The target was a 5-formyltetrahydrofolate cyclo-ligase from Alphaproteobacteria: MGMNLQNISDKKKSLRKTAIQERELTSKYKRDKFATKLVNISHHYLSDGAIIAGYYPIKTELDIMPLMKHLSIVGHKILLPCITDSKILEFRDWDINKAILTQNIYAIPEPIEGQLLIPDYVYVPALLYDKNKYRLGYGGGFYDATIDYYRKNFSTKFIGVCYPANIKNNIYHEKHDQKVDFVIDLGKKYIID

The starting minibinder, 63 residues long, was the first parent sequence: MELTEEEKELLEDIEEFADYAESFGKRQAKLLNSGLSKEEKAEKISEGLELFIFIFIVLFVQR

Here is the predicted structure of the unmutated complex.
């Protein structure tokens, strides 16, 4: 008899707990270093002038802010995700130096001004990624719904980012779980595609 | 001669920073030679320098 939905849910809960514990062991120096590595690798895969959506890092998430600053400096338009009633994220233009952010119902900062745009690339945070490009997120299901919608309607590419320790060979996935398009492996300086 | 893991990591950081610095230098030179106003040049050059300094500090000073 194969694994049922309850067993998958229990294994996912255990994996989240372990990933959170591992993430808490990452020193500030290591976190900052991975932030700089993310900047350095970005020119290998981003097209000139692309519209890029990041995320506002919370808690122990990989700090994407140095990258977002770099992308703004080199001329990319930068977006942040905004929650909607439909669970499909929208993305607003964000001036990283000047724009005001307000916390949404999940206490995550999001822009209240700026034009809604369709990104060319979206950086997707997660607790874990696997070698097949599935992720285990904090919850909510927003990125699964968003990836499904954008992939069907636009040419947006989704870029998985997490700490190298959080990249696993295989994690459990369900029928509705969505792969990202590639995962950045900051520990090995290459892209899982 | 055998390098320690710390020495290997430092060499990798030097190589990565060299690539970044080359790109940075080209961007700063382009800004200096652009048709932007004096104020716009100063602002954009300063933004780039702040990020450059942050990366240098993380890779070489915070170790």
């Amino acid at each position: 008899m194969g694994m049922n939905l309850q067993n998958i849910s229990d294994k996912k809960k255990s994996l989240r707990k372990t990933a959170i514990q591992e993430r808490e062991l990452t020193s500030k120096y290591k976190r900052d270093k991975f932030a700089t590595k993310l900047v350095n690798i970005s020119h290998h895969y981003l097209s000139d002038g692309a519209i890029i959506a990041g995320y506002y890092p919370i808690k122990t998430e990989l700090d994407i802010m140095p990258l977002m600053k770099h992308l703004s400096i080199v001329g990319h338009k930068i977006l942040l995700p905004c929650i909607t009633d439909s669970k499909i994220l929208e993305f607003r233009d964000w001036d990283i130096n000047k724009a005001i952010l307000t916390q949404n119902i999940y206490a995550i900062p999001e822009p209240i001004e700026g034009q809604l745009l369709i990104p060319d690339y979206v950086y997707v945070p997660a607790l874990l990624y696997d070698k097949n490009k599935y992720r285990l997120g904090y919850g909510g299901g927003f990125y699964d719904a968003t990836i499904d919608y954008y992939r069907k309607n636009f040419s947006t590419k989704f870029i998985g980012v997490c700490y190298p320790a959080n990249i696993k060979n295989n994690i459990y996935h369900e029928k509705h779980d969505q792969k990202v398009d590639f995962v950045i492996d900051l520990g090995k300086k290459y892209i899982i595609d | 001669m055998e390098l320690t893991e710390e020495e290997k990591e430092l060499l990798e950081d030097i190589e990565e920073f060299a690539d970044y610095a080359e790109s940075f230098g080209k961007r700063q030179a382009k800004l200096l030679n652009s048709g932007l106003s004096k104020e716009e040049k100063a602002e954009k050059i300063s933004e780039g320098l702040e990020l450059f300094i942050f990366i240098f500090i993380v890779l070489f000073v915070q170790r």

The site was mostly helical and had two kinds of chemistry. Target lysines K33, K37 and K189 formed a positive patch, met by E9, D13 and E16 on the binder's first helix. The second helix laid L51, F54, I55 and V58 along a less polar stretch that included target T36, P66 and I73. All binding effects described here, like the structures behind them, were computed rather than measured.

The first design combined E16Y and R27Y, and the modelled interface deteriorated. Binder Y27 rested on target V74 as the arginine had. Y16 lay against target N40 and hydrogen-bonded to the T36 backbone, but gave up the glutamate's salt bridges to K37 and K189, probably a poor trade beside so much positive charge.

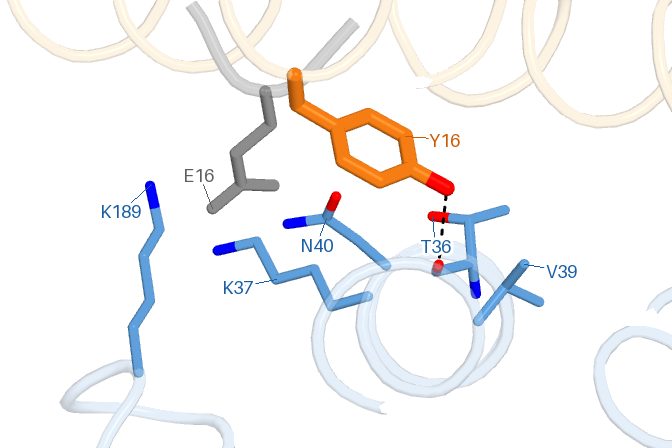
E16Y is shown with the old side chain in gray, the new one in orange, and target T36, K37, N40 and K189 in blue. Here and below, any dashes link polar atoms that lie close in one sampled model; the text goes by what most predictions agree on, which may be fewer bonds.

With E9Q and R27M, the modelled interface also deteriorated. Binder M27 reached target I73 as well as V74, but Q9 only grazed target K33, its salt bridge gone. Binder E16 also lost target K189. New hydrogen bonds to target N40 and S72 apparently did not make up for the weaker charge pairing.

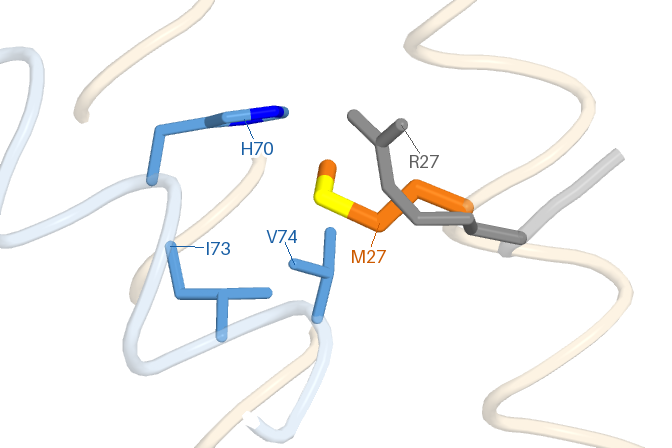
R27M is shown beside target H70, I73 and V74.

D13Q, R27V and F54L together made the modelled interface deteriorate sharply, and the binder could not be placed reliably. In the parent sequence, these positions had met target K33, V74, and T36 and P66, respectively. Losing an acid while shrinking the other side chains may have removed too much support.

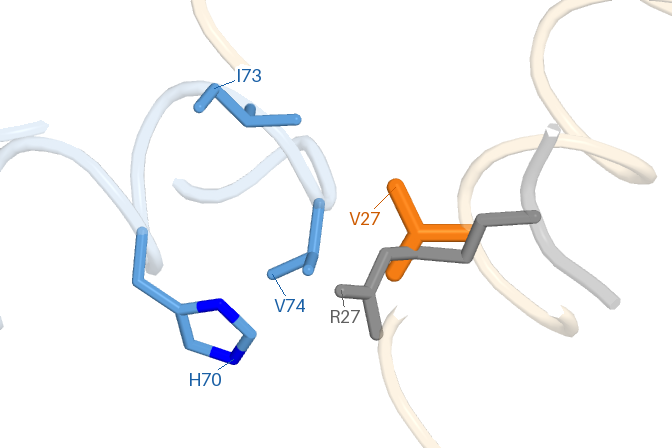
R27V is shown with target H70, I73 and V74.

The next design carried E16Q, V58A and R63Y, and its modelled interface deteriorated. At the binder's tail, Y63 replaced a like-charge approach to target K33 with a hydrogen bond. However, Q16 traded its salt bridges for contacts with target T36 and N40, as tyrosine had, and the small A58 kept target D32 but no longer reached K33 or T36. Either loss could have outweighed the relief at the tail.

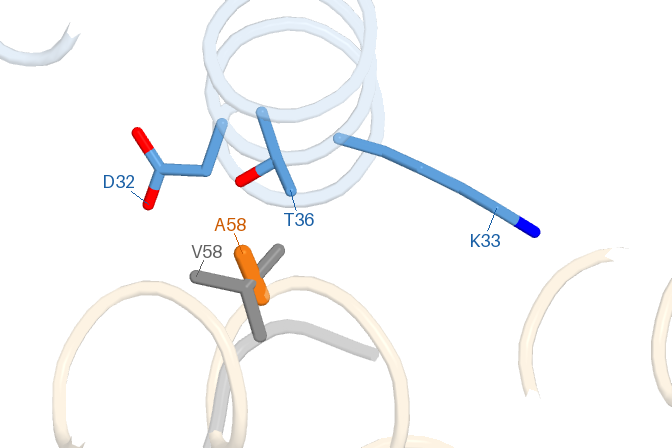
V58A is shown facing target D32, K33 and T36.

The modelled interface deteriorated under F54L, I55M and R63Q too. Binder M55 extended to target V39 while keeping T36, but neither L54 nor Q63 held a lasting contact. Binder L59 gained target T36, whereas V58 lost it and L51 left target P66. The phenylalanine ring may have helped seat the second helix, although it was never replaced alone.

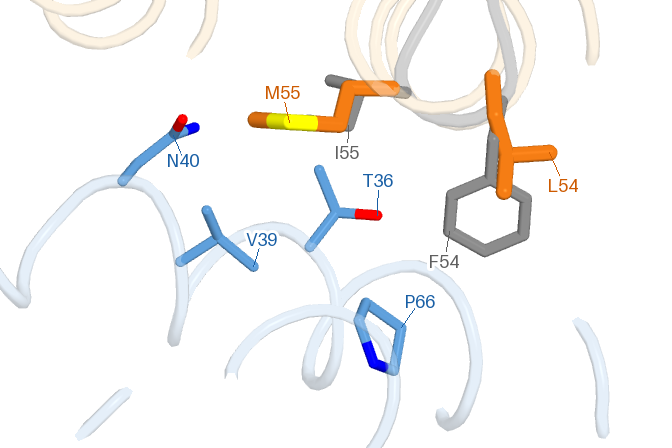
I55M and F54L are shown with target T36, V39, N40 and P66.

Pairing D13Y with I55T brought a large deterioration in the modelled interface, with no dependable binding arrangement. The first replacement removed an acid paired with target K33, and the second put a smaller, polar side chain where isoleucine had covered target T36. Both helices thus plausibly lost some of their hold.

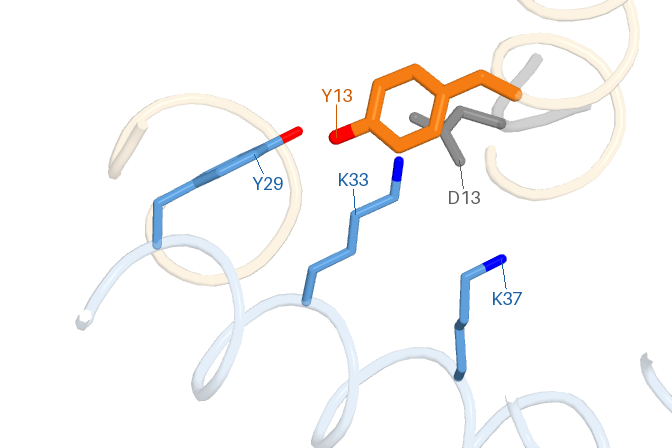
D13Y is shown near target Y29, K33 and K37, with the variant laid onto the parent's pose.

When E9R, Y20F and E47A were introduced, the modelled interface deteriorated severely. No trustworthy placement emerged, so only the old contacts offered clues. Binder R9 reversed a charge facing target K33, and A47 lacked the carboxylate that had hydrogen-bonded to target N97. Binder Y20, which lost its hydroxyl, had only brushed target V39, N40 and H70.

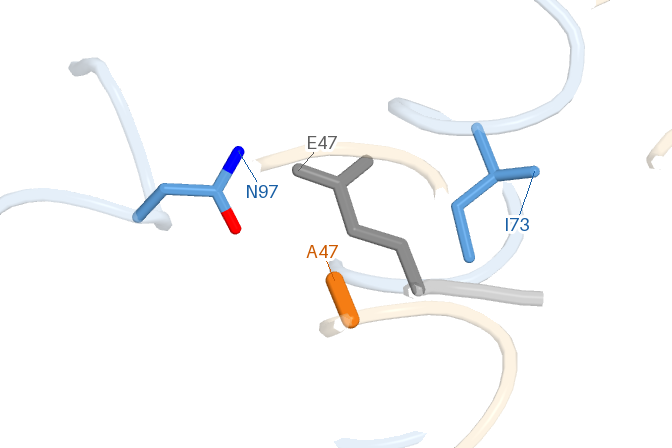
E47A is shown alongside target I73 and N97.

G48N, F54H and Q62L likewise caused the modelled interface to deteriorate greatly, leaving the binder's position uncertain. Asparagine added bulk where glycine had sat close to target I73, histidine offered a more polar ring to target T36 and P66, and leucine replaced the glutamine lying on target Y29. Crowding or poorer nonpolar packing could have been responsible.

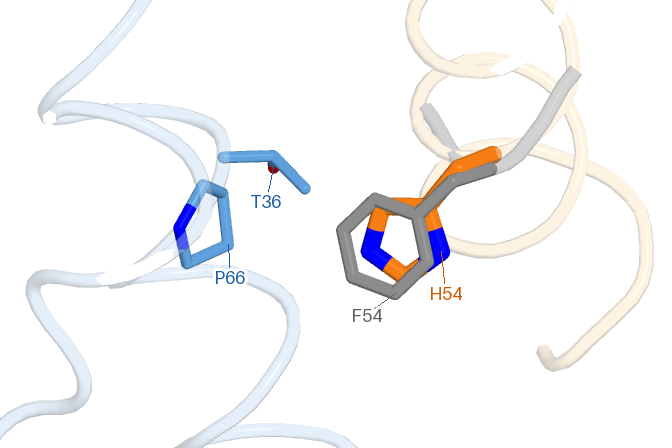
F54H is shown with target T36 and P66.

In the design with E9Y, Y20L and I55L, the modelled interface deteriorated steeply, and no convincing complex was predicted. Target K33 again lost an acidic partner. The leucines were hydrophobic but differed in shape from the binder's ring near target V39 and its isoleucine on target T36, so fit may also have suffered.

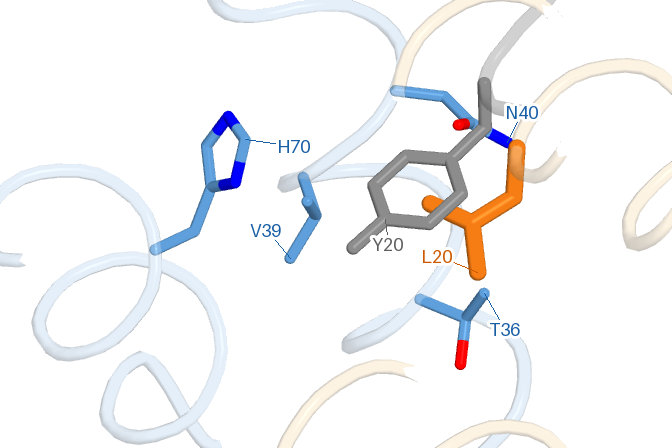
Y20L is shown among target T36, V39, N40 and H70.

A large deterioration of the modelled interface followed E16V, E47R and I55Y, with the binder finding no settled position. Valine could not maintain the salt bridges to target K37 and K189. Arginine added positive charge against a lysine-rich site, and tyrosine may have been too bulky over target T36.

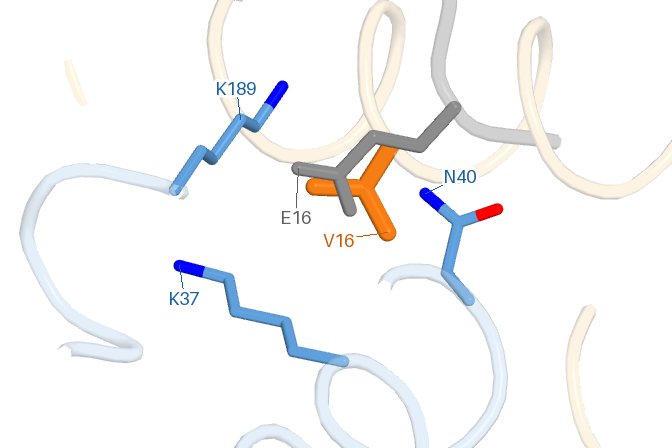
E16V is shown with target K37, N40 and K189.

E16R, L51F and V58H came next, and the modelled interface deteriorated drastically. There was no reliable geometry to inspect, but repulsion between binder R16 and the target lysines was a likely contributor. The other replacements put rings where aliphatic side chains had fitted, L51 against target P66, H70 and I73, and V58 against D32, K33 and T36. The starting design was still the parent sequence.

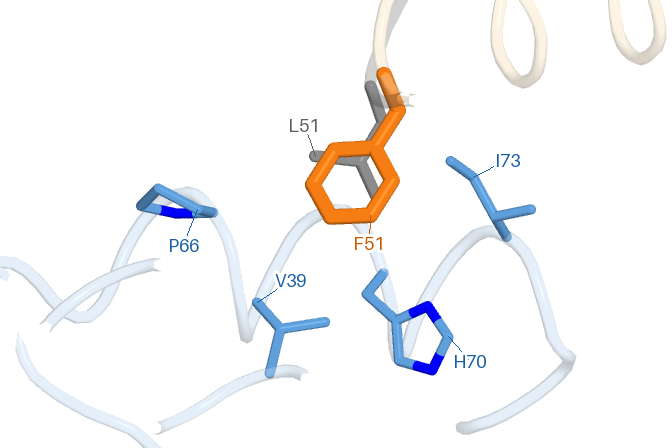
L51F is shown with target V39, P66, H70 and I73, the variant superimposed on the parent's pose.

With R27I and E47L, the modelled interface improved. Binder I27 kept the contact with target V74, while L47 gave up the hydrogen bond to target N97 and lay against K69 and I73. Elsewhere, binder K44 hydrogen-bonded to the target S72 backbone, and binder Q62 to target D32. Aliphatic side chains plausibly suited the surface around target I73 and V74 better than charged ones, though neither replacement could be credited alone. Earlier uncharged residues at position 27 had always come with the loss of a first-helix acid, which may have masked any benefit. This design became the parent sequence.

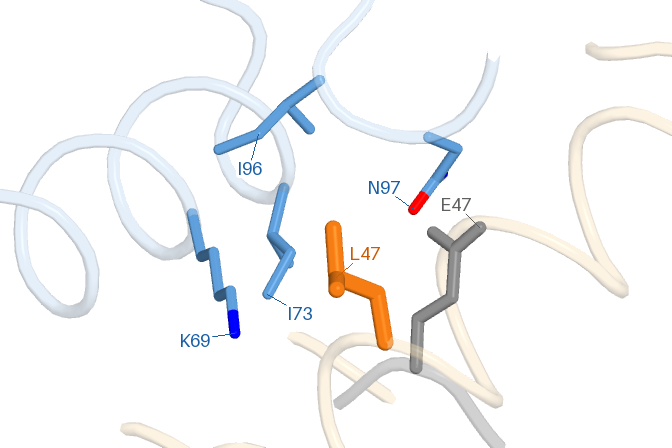
E47L is shown with target K69, I73, I96 and N97.

Adding Y20L and V58I to that parent made the modelled interface deteriorate sharply. Binder L20 still only skimmed target V39 and N40, and I58 met the same residues as valine. Binder F54 slipped off target T36, and Q62 lost its hydrogen bond to target D32, but these modest changes did not explain the size of the effect.

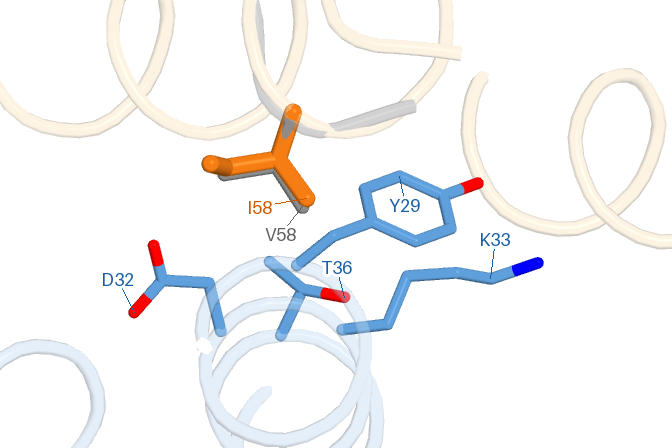
V58I is shown beside target Y29, D32, K33 and T36.

The modelled interface deteriorated heavily with E16S, I55L and V58R, and the docking became uncertain. Serine removed the charge paired with target K37 and K189, and leucine altered the branching over target T36. Arginine might have paired with target D32, but it also brought a long, positive side chain next to K33, where a compact valine had sat.

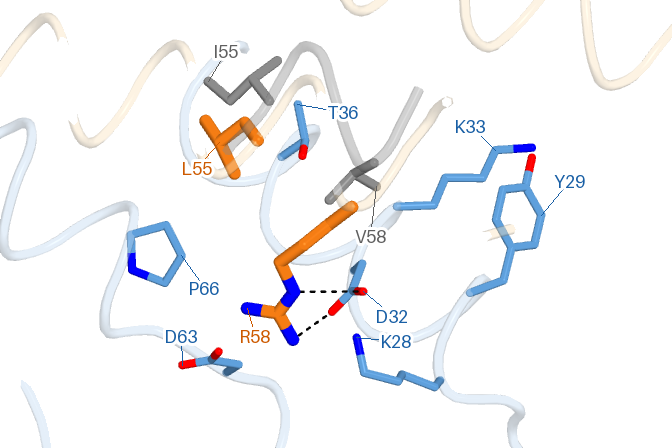
V58R and I55L are shown with target residues including Y29, D32, K33, T36 and P66.

D13N, E16D and D19E were then combined, and the modelled interface improved. Binder N13 exchanged its salt bridge for hydrogen bonds to target Y29 and K33. The shorter D16 kept target K37 and made a backbone hydrogen bond to N40, while the longer E19, at a previously idle position, lay on N40 and took over K189. Binder E12 gained salt bridges to target K33 and K37, and E9 a hydrogen bond to target Y29. Binder R63 no longer crowded target K33, although F54 lost target T36 and Q62 lost target Y29. The replacements seemed to work as a group, redistributing partners while leaving each of these lysines paired with an acid, and all were kept.

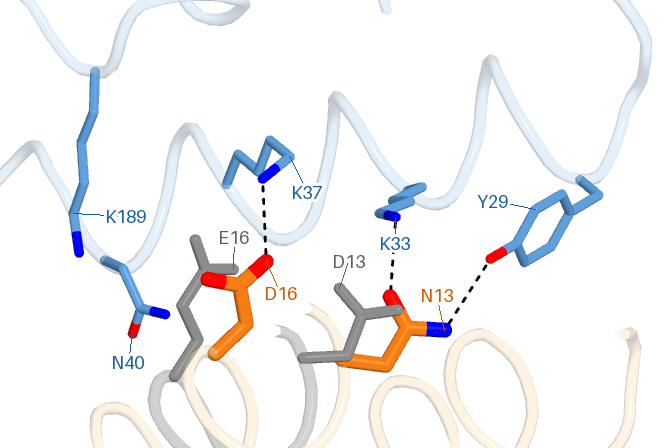
E16D and D13N are shown with target Y29, K33, K37, N40 and K189.

The best design overall carried D13N, E16D, D19E, R27I and E47L, and its modelled interface was confidently predicted and greatly improved over the start: MELTEEEKELLENIEDFAEYAESFGKIQAKLLNSGLSKEEKAEKISLGLELFIFIFIVLFVQR

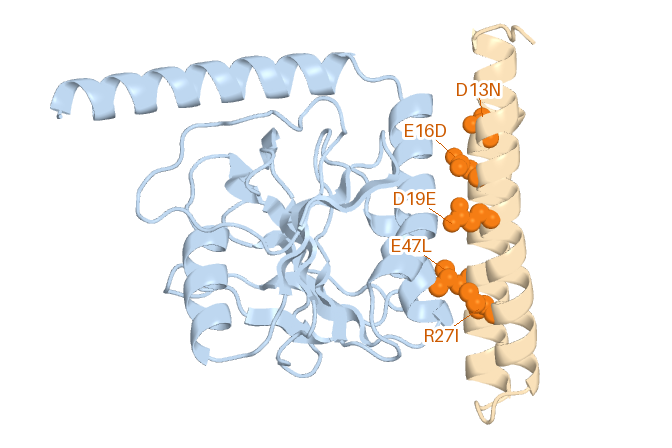
The whole final complex is shown with the target in pale blue, the binder in pale orange, and the side chains that differ from the start as orange spheres.

Against this target, the predictions favored an acidic first-helix face that reached K33, K37 and K189. Binder E9, E12, D16 and E19 supplied it, with a hydrogen-bonding asparagine at 13. They also favored aliphatic residues at binder positions 27 and 47 against target V74, I73 and K69. Between these regions, the best design retained binder Y20 on target V39, and L51, F54, I55 and V58 along the surface formed by target D32, T36, P66 and H70.

The predictions argued against neutral or positive residues at binder positions 9 and 16, and against changing the size or shape of those central packing residues. Every design that altered one of them deteriorated, even with replacements as mild as I55L or V58I, although each came with other changes and its individual cost remained uncertain.